The target is a YdhG-like domain-containing protein from Schleiferilactobacillus.

Target sequence: MPEKPEVKDIQDYLNQASVDARPLLTALDHFINEEWPGAEPTIKYGQPFYLLNGQRLSIAAYQKHVSVSSNQDVPQKLAAEFTKGGYDVGAKRVNIAFHQDIPEELLHQWLQHIIQSVEA

Starting minibinder: SEELSEEEADKIAERIYRRIKEKLGKGVKLAPVVSIFAMAYVYQLDSEEVEKRLKAVGVTMEELGLTEDILMIASIFVNFLKKNHPETYKSLVN

This is the structural model for those sequences.
């Protein structure tokens, strides 16, 4: 199996990202830090994670998009709004293509849902 | 309740491994599936591409219970094989 370069921290992840992905990843990292300042940024499984109180958000670059993922579902109403906005959404993720703007209001709402969720 | 724990990651990997094993008697082979995860990790293949490749080897993402981020799953599963099934892992990389 081919070996990938080690990723030590989020800045290292951003520096290793493709030219096409890096602007979006950088903007998402900034957005998450502003919206969730208490979350601990770290690298898990070679990609950025943001952790607080048993909740997580992560970002991962793919060839044509970045996925924003969580342990919490995207609420059904919010998933419909992401879809209406042209974003590919799954149960626990939203994909943002490199040419798309970050859907800041919808991501804010999803993050508030994540923050307010309590896991035993 | 905490960040993704090693125990939670092991549960995810164990489920995937079990579901692959259930398919072995139906013409699905372990090595091709593991190769798809390895390729997904290295080449950052998204879920659409992974599903296409899995279907080509006789299985679906749904059948394997892949509900998490694909790159996370690929890393978790490969690490699980290295740790808990080293003979299997060794045969796949040799």
């Amino acid at each position: 199996m081919p070996e990938k370069p080690e990723v030590k921290d989020i800045q290292d992840y951003l520096n290793q990202a493709s030219v096409d992905a890096r602007p979006l990843l950088t903007a998402l990292d900034h957005f998450i830090n502003e919206e969730w300042p208490g979350a601990e940024p770290t690298i898990k499984y070679g990609q950025p994670f943001y952790l607080l109180n048993g909740q997580r958000l992560s970002i991962a670059a793919y060839q044509k998009h970045v996925s924003v993922s969580s342990n919490q579902d995207v609420p059904q109403k919010l998933a419909a709004e992401f879809t209406k906005g042209g974003y590919d959404v799954g149960a626990k993720r939203v994909n943002i293509a490199f040419h798309q703007d970050i859907p800041e209001e919808l991501l804010h709402q999803w993050l508030q849902h994540i923050i307010q969720s309590v896991e035993a | 309740s905490e960040e993704l724990s090693e125990e939670e990651a092991d549960k995810i990997a164990e489920r995937i491994y079990r579901r692959i094993k259930e398919k072995l008697g139906k013409g699905v082979k372990l090595a091709p599936v593991v190769s798809i995860f390895a390729m997904a990790y290295v080449y950052q293949l998204d879920s659409e591409e992974v599903e296409k490749r899995l279907k080509a080897v006789g299985v679906t993402m749904e059948e394997l219970g892949l509900t998490e981020d694909i790159l996370m799953i690929a890393s978790i599963f490969v690490n699980f094989l290295k740790k808990n099934h080293p003979e299997t892992y060794k045969s796949l990389v040799n």

All structures and effects on binding described here are computed, not measured.

Problem: In the starting binder, loop residue Q44 hydrogen-bonds to the backbone of target A61 and rests on target Y62, while D46 lies against target Y62 and H65. Might a variant with Q44R and D46I be expected to bind more poorly?

Solution: Yes, far poorer binding is expected. No reliable bound structure emerges to show which change is responsible. The starting design remains the parent, the best design so far.

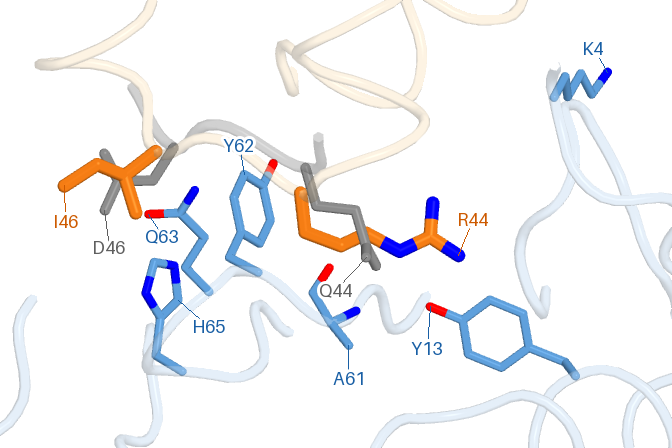
Q44R and D46I near target A61, Y62, Q63 and H65, with old side chains in gray, new ones in orange and target residues in blue. Throughout, dashed lines are the polar contacts of just the one model drawn; the text goes by what most predictions agree on, which may be fewer bonds.

Problem: Does Q44R alone, replacing the glutamine that touches target A61 and Y62, compromise predicted binding?

Solution: No, it's a predicted improvement, and this variant becomes the parent. R44 only grazes target A61, Y62 and Q63, so the benefit may be indirect: binder E8 gains a salt bridge to target R56, and binder Y41 and V42 meet target M1. The comparison points to D46I as the harmful half of the previous pair.

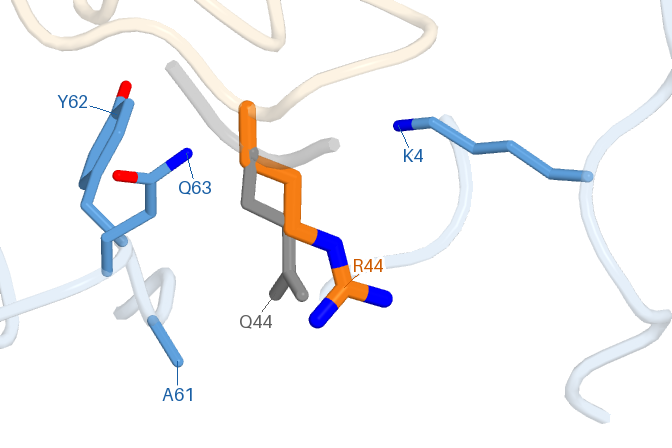
Q44R beside target A61, Y62 and Q63.

Problem: Binder Y43, in helix 2, hydrogen-bonds through its backbone to target Q63, and binder L45 brushes target Y62. How should Y43Q with L45F rank against the parent?

Solution: Below it, by prediction. Q43 keeps the backbone bond and F45 only skims target Y62 and Q63. Binder E68 loses contact with target K92, but the cause of the drop is unclear.

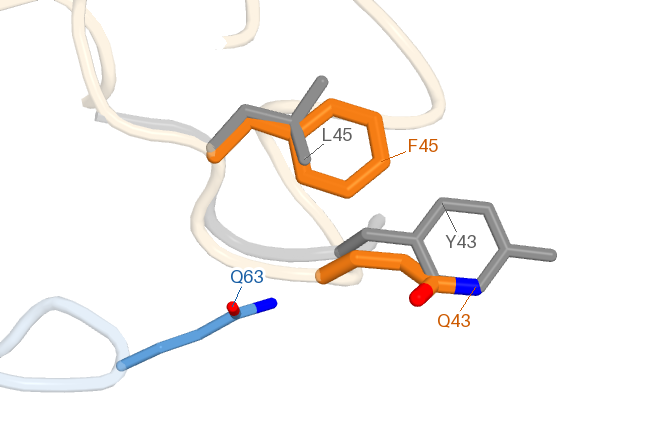
Y43Q and L45F with target Q63.

Problem: Binder Y41, also in helix 2, lies against target M1 and K4. Might Y41D be expected to weaken binding?

Solution: Yes, weaker binding is expected. D41 forms a salt bridge with target K4 but leaves M1, and the bridge from binder E8 to target R56 disappears. An exposed charge pair probably cannot replace the ring's broad contact.

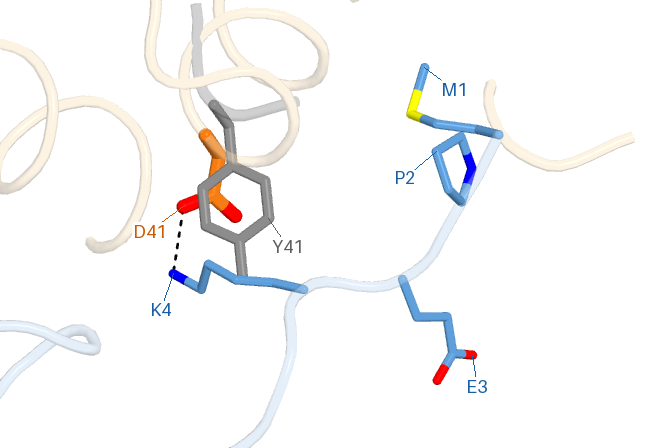
Y41D beside target M1 through K4.

Problem: Binder loop residue E68 forms a salt bridge with target R56 and touches K92, while binder S75, in helix 4, sits against target Y45. Do E68A and S75V together compromise binding?

Solution: Yes, they are predicted to. The binder shifts, with V75 still on target Y45 and A68 scarcely reaching target Y62 and R93. The lost salt bridge is a plausible cause, though S75V may contribute.

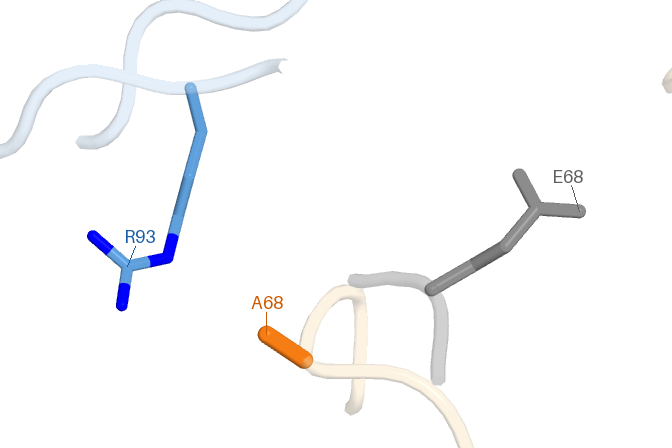
E68A near target R93, with the old binder overlaid on the new pose.

Problem: Binder V93, in helix 5, contacts target M1. Where should V93I rank against the parent?

Solution: About level in predicted binding, so the parent stays. I93 makes only glancing contact with target M1, while binder L4 picks up target K44. The extra carbon seems to offer little.

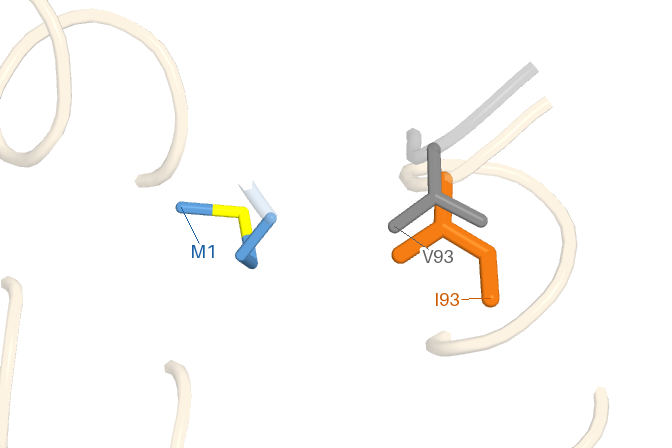
V93I beside target M1.

Problem: E68V replaces the glutamate that pairs with target R56 and leans on target K92. Might this variant bind more poorly?

Solution: Yes, much poorer binding is expected, and the binder cannot be placed with confidence. As with alanine, the likely cost is the loss of a negative charge facing a basic patch.

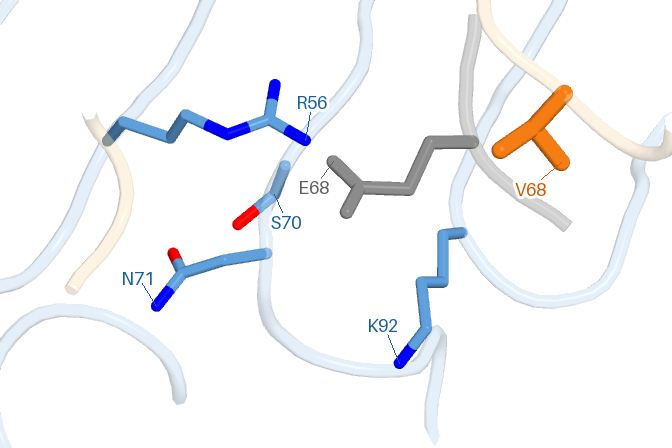
E68V with target R56, S70, N71 and K92.

Problem: Y41F removes the hydroxyl from the tyrosine lying on target M1 and K4. Does it compromise binding relative to the parent?

Solution: Yes, modelled binding suffers. F41 hardly reaches target K4, and binder V42 and V93 both lose target M1. Since aspartate also falls short, ring and hydroxyl together may help hold the target's N-terminus.

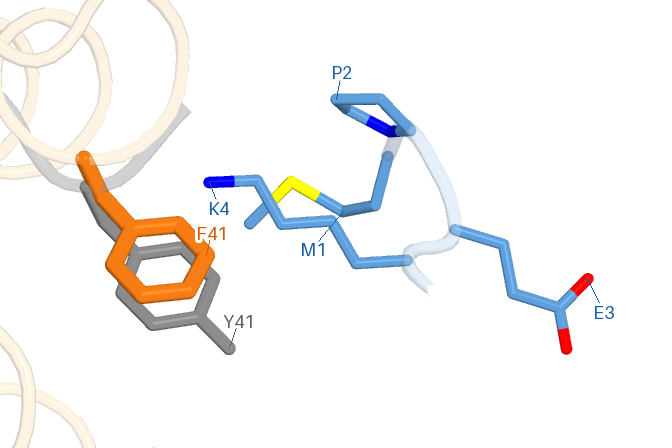
Y41F beside target M1 through K4.

Problem: Binder M39, in helix 2, and N79, in helix 4, have no lasting contact with the target. How should M39Q with N79D rank?

Solution: Above the parent in predicted binding, and both changes carry forward. D79 forms a salt bridge with target K4, while Q39 still has no steady partner. Contacts around the target's N-terminus rearrange, and binder R44 gains a hydrogen bond to target Y13. The new charge pair may help, but neither change is tested alone.

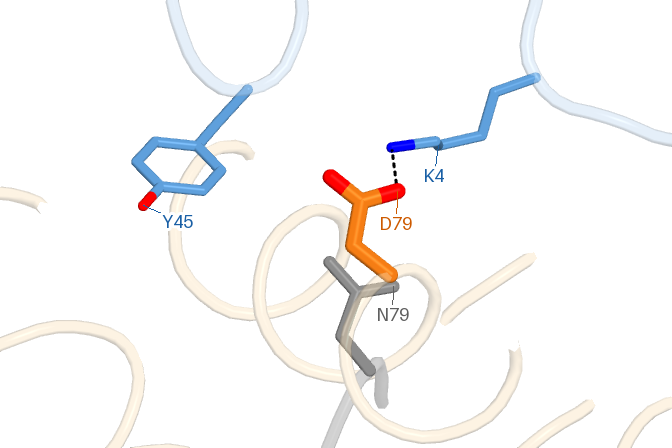
N79D near target K4 and Y45.

Problem: In the binder's loops, L4 lightly touches target R56, and L45 skims target Y62 and Q63. Might L4I with L45I be expected to bind more poorly?

Solution: Yes, a large loss is predicted. The binder shifts and I4 settles against target Y45, F49 and R56, but binder R44 loses its bond to target Y13 and binder Y41 leaves target P5. Isoleucine branches close to the backbone, which may strain either loop.

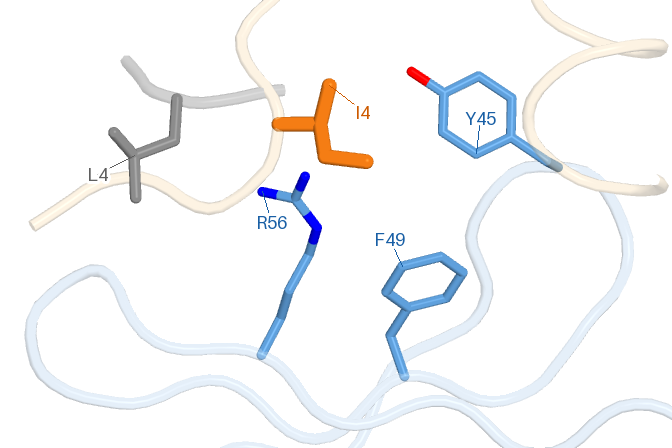
L4I with target Y45, F49 and R56, the old binder superposed on the new pose.

Problem: Binder loop residue D69 only just reaches target Y62 and S69. Does D69E compromise binding?

Solution: No, it's a predicted improvement and gives the new parent. E69 makes a salt bridge with target R56 and a hydrogen bond with target S69. One more methylene probably brings the same charge within reach of both. Elsewhere, binder E2 meets target Q55, and the backbone of binder L4 hydrogen-bonds to target Y45.

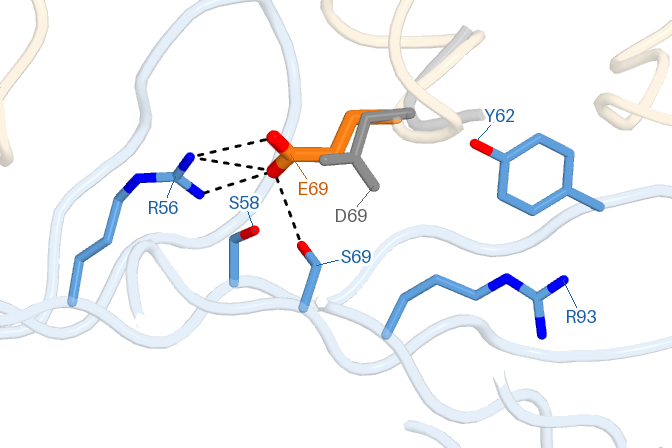
D69E among target R56, Y62, S69 and R93.

Problem: In this parent, binder V93 both rests on target M1 and shares a backbone hydrogen bond with it. How should V93I rank here?

Solution: Roughly level again in predicted binding, and the change is not kept. I93 has only faint contact with target M1, suggesting that a close fit here matters little.

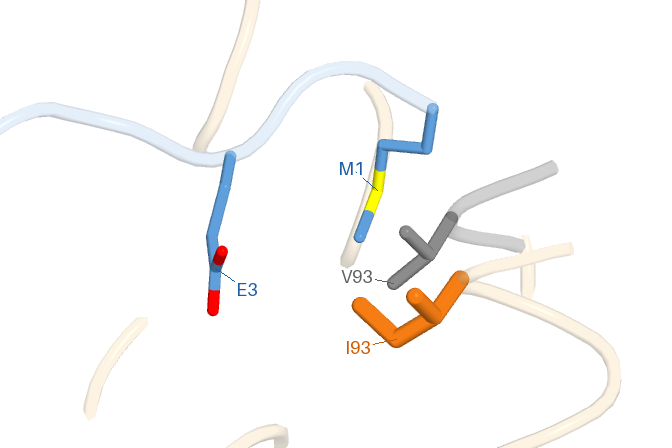
V93I near target M1 and E3.

Problem: Binder I76, in helix 4, presses against target Y45. Might the I76A variant bind more poorly?

Solution: Yes, poorer binding is expected. A76 still touches target Y45, but a methyl group presumably covers less of the ring. Binder E2 and E3 also lose their contacts with target L51, G54 and Q55.

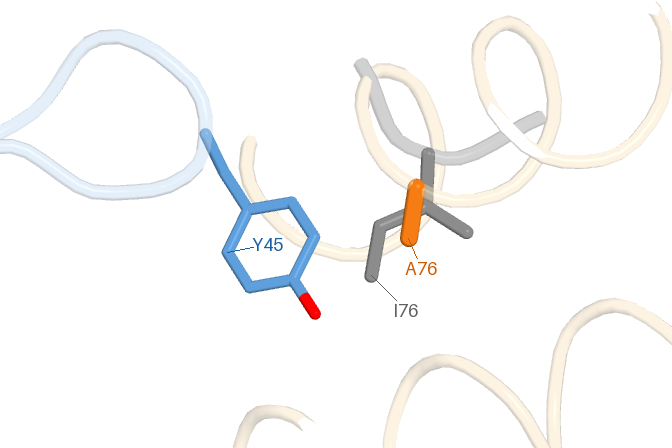
I76A beside target Y45.

Problem: Binder L4 and I76 both lie on target Y45, with L4 adding a backbone hydrogen bond. Does combining L4E with I76A compromise binding?

Solution: No, it roughly matches the parent in the prediction, and the parent stays. E4 finds no stable partner, A76 keeps target Y45, and the backbone of binder S75 gains a hydrogen bond to target K4. L4E appears to offset the cost of I76A, though the contacts don't clearly show how.

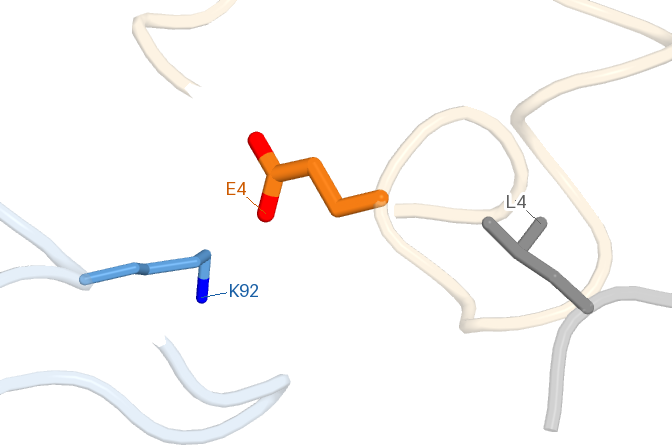
L4E and target K92, with the old binder overlaid on the new pose.

Problem: Binder E68 now lies against target R93 and forms a salt bridge with it. How should E68V rank against this parent?

Solution: Far below it in predicted binding. V68 still touches target R93 but cannot pair with its charge, and binder D46 loses target H65. Contact without the charge appears insufficient.

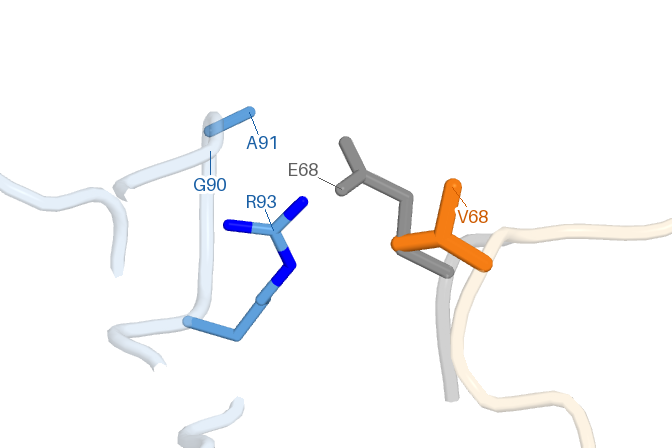
E68V near target G90, A91 and R93.

Problem: E68I puts a larger hydrophobic side chain than valine in place of the same glutamate paired with target R93. Might this variant bind more poorly than the parent?

Solution: Yes, far poorer binding is expected. I68 makes no persistent target contact, and binder E2 and E3 lose their hold too. Added bulk seems to be no substitute for the carboxylate.

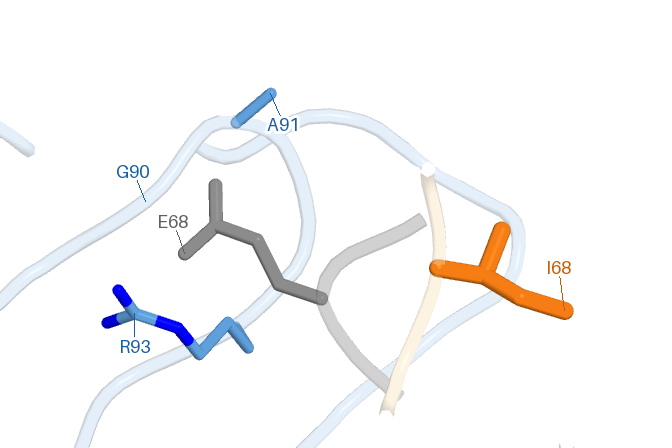
E68I near target G90, A91 and R93.

Problem: I76R puts a long, positively charged side chain where the binder's isoleucine rests on target Y45. Does it compromise binding relative to the parent?

Solution: Yes, predicted binding drops sharply. No dependable model of the complex emerges, so contacts cannot explain the loss. With alanine also falling short, this position probably prefers a sizeable nonpolar side chain against the tyrosine ring.

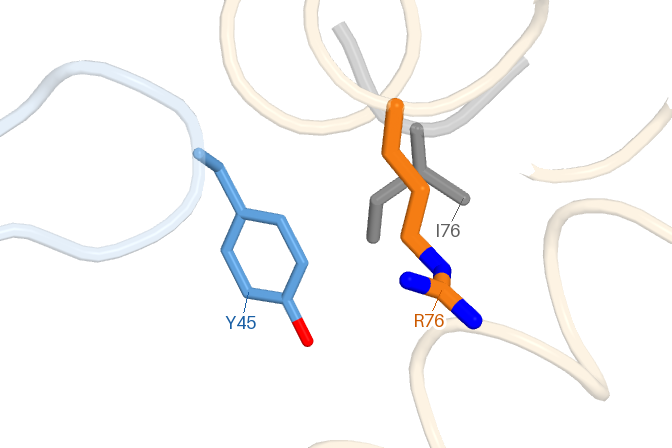
I76R beside target Y45.

Problem: Binder L45 grazes target Y62 and Q63, while binder E68 pairs with target R93. How should L45F with E68I rank against the parent?

Solution: Far below it, according to the prediction. F45 touches as lightly as leucine does, and I68 again lacks a steady partner. E68I alone is enough for a large loss, and the added ring does not rescue it.

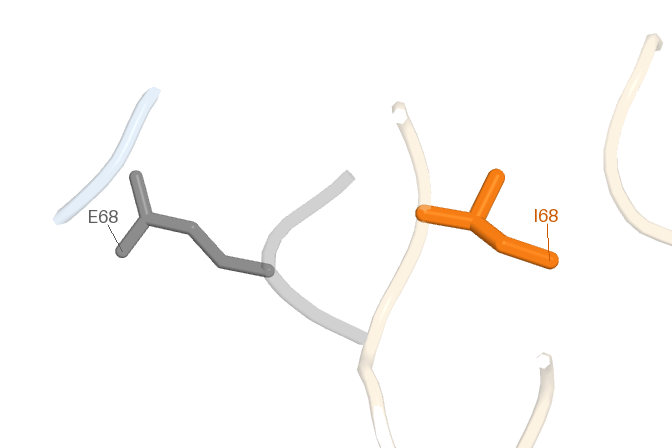
E68I with the old binder superposed on the new pose and no target residue near enough to draw.

Problem: In the binder's loops, S5 brushes target Y45, and D46 sits against target Y62 and H65. Might a variant with S5Y and D46I be expected to bind more poorly?

Solution: Yes, much poorer binding is expected. Y5 spreads over target Y45, F49 and R56, but binder L4 no longer rests on target Y45, and I46 keeps target Y62 while losing H65. D46I is the likelier culprit given its earlier showing, although S5Y may also disturb the binder's N-terminal loop.

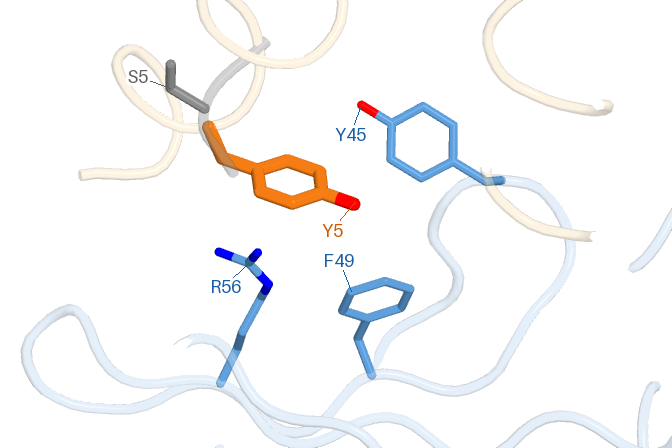
S5Y with target Y45, F49 and R56, the old binder overlaid on the new pose.

The best design overall carries M39Q, Q44R, D69E and N79D. It is predicted to bind far better than the start, with a confidently modelled interface.

Final sequence: SEELSEEEADKIAERIYRRIKEKLGKGVKLAPVVSIFAQAYVYRLDSEEVEKRLKAVGVTMEELGLTEEILMIASIFVDFLKKNHPETYKSLVN

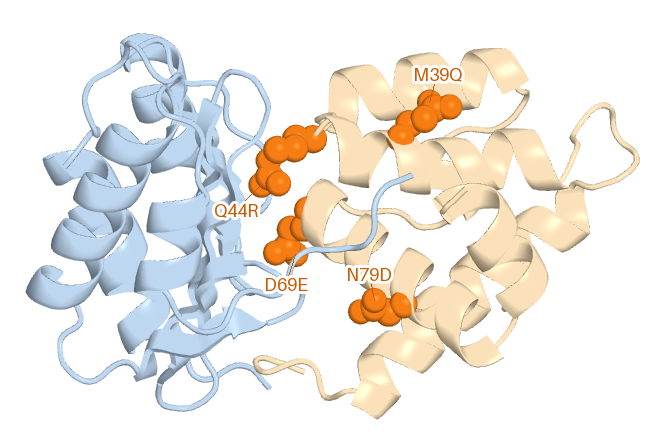
The whole final complex, with the target in pale blue, the binder in pale orange and side chains that differ from the start as orange spheres.

The predictions favor a binder that meets this target's basic patch with long acidic side chains: binder E68 for target R93, and binder E69 for target R56 and S69. Around target Y62, they favor binder R44, which ends up hydrogen-bonded to target Y13, A61 and Q63, and binder D46, which also reaches target H65. The backbones of binder Y43, I70 and L71 add hydrogen bonds in the same area.

Target Y45 is covered by binder L4, A9, M72, S75 and I76, with isoleucine the best side chain tried at 76. The target's N-terminus is best served by tyrosine at binder position 41, while 93 accepts valine or isoleucine. M39Q and N79D are favored as a pair, although the D79 salt bridge is not among the final contacts.

The predictions argue most strongly against hydrophobic replacements for binder E68, isoleucine at 46, arginine at 76, and the L4I and L45I pair. A new contact or salt bridge does not guarantee better predicted binding, especially when existing contacts are lost along the way.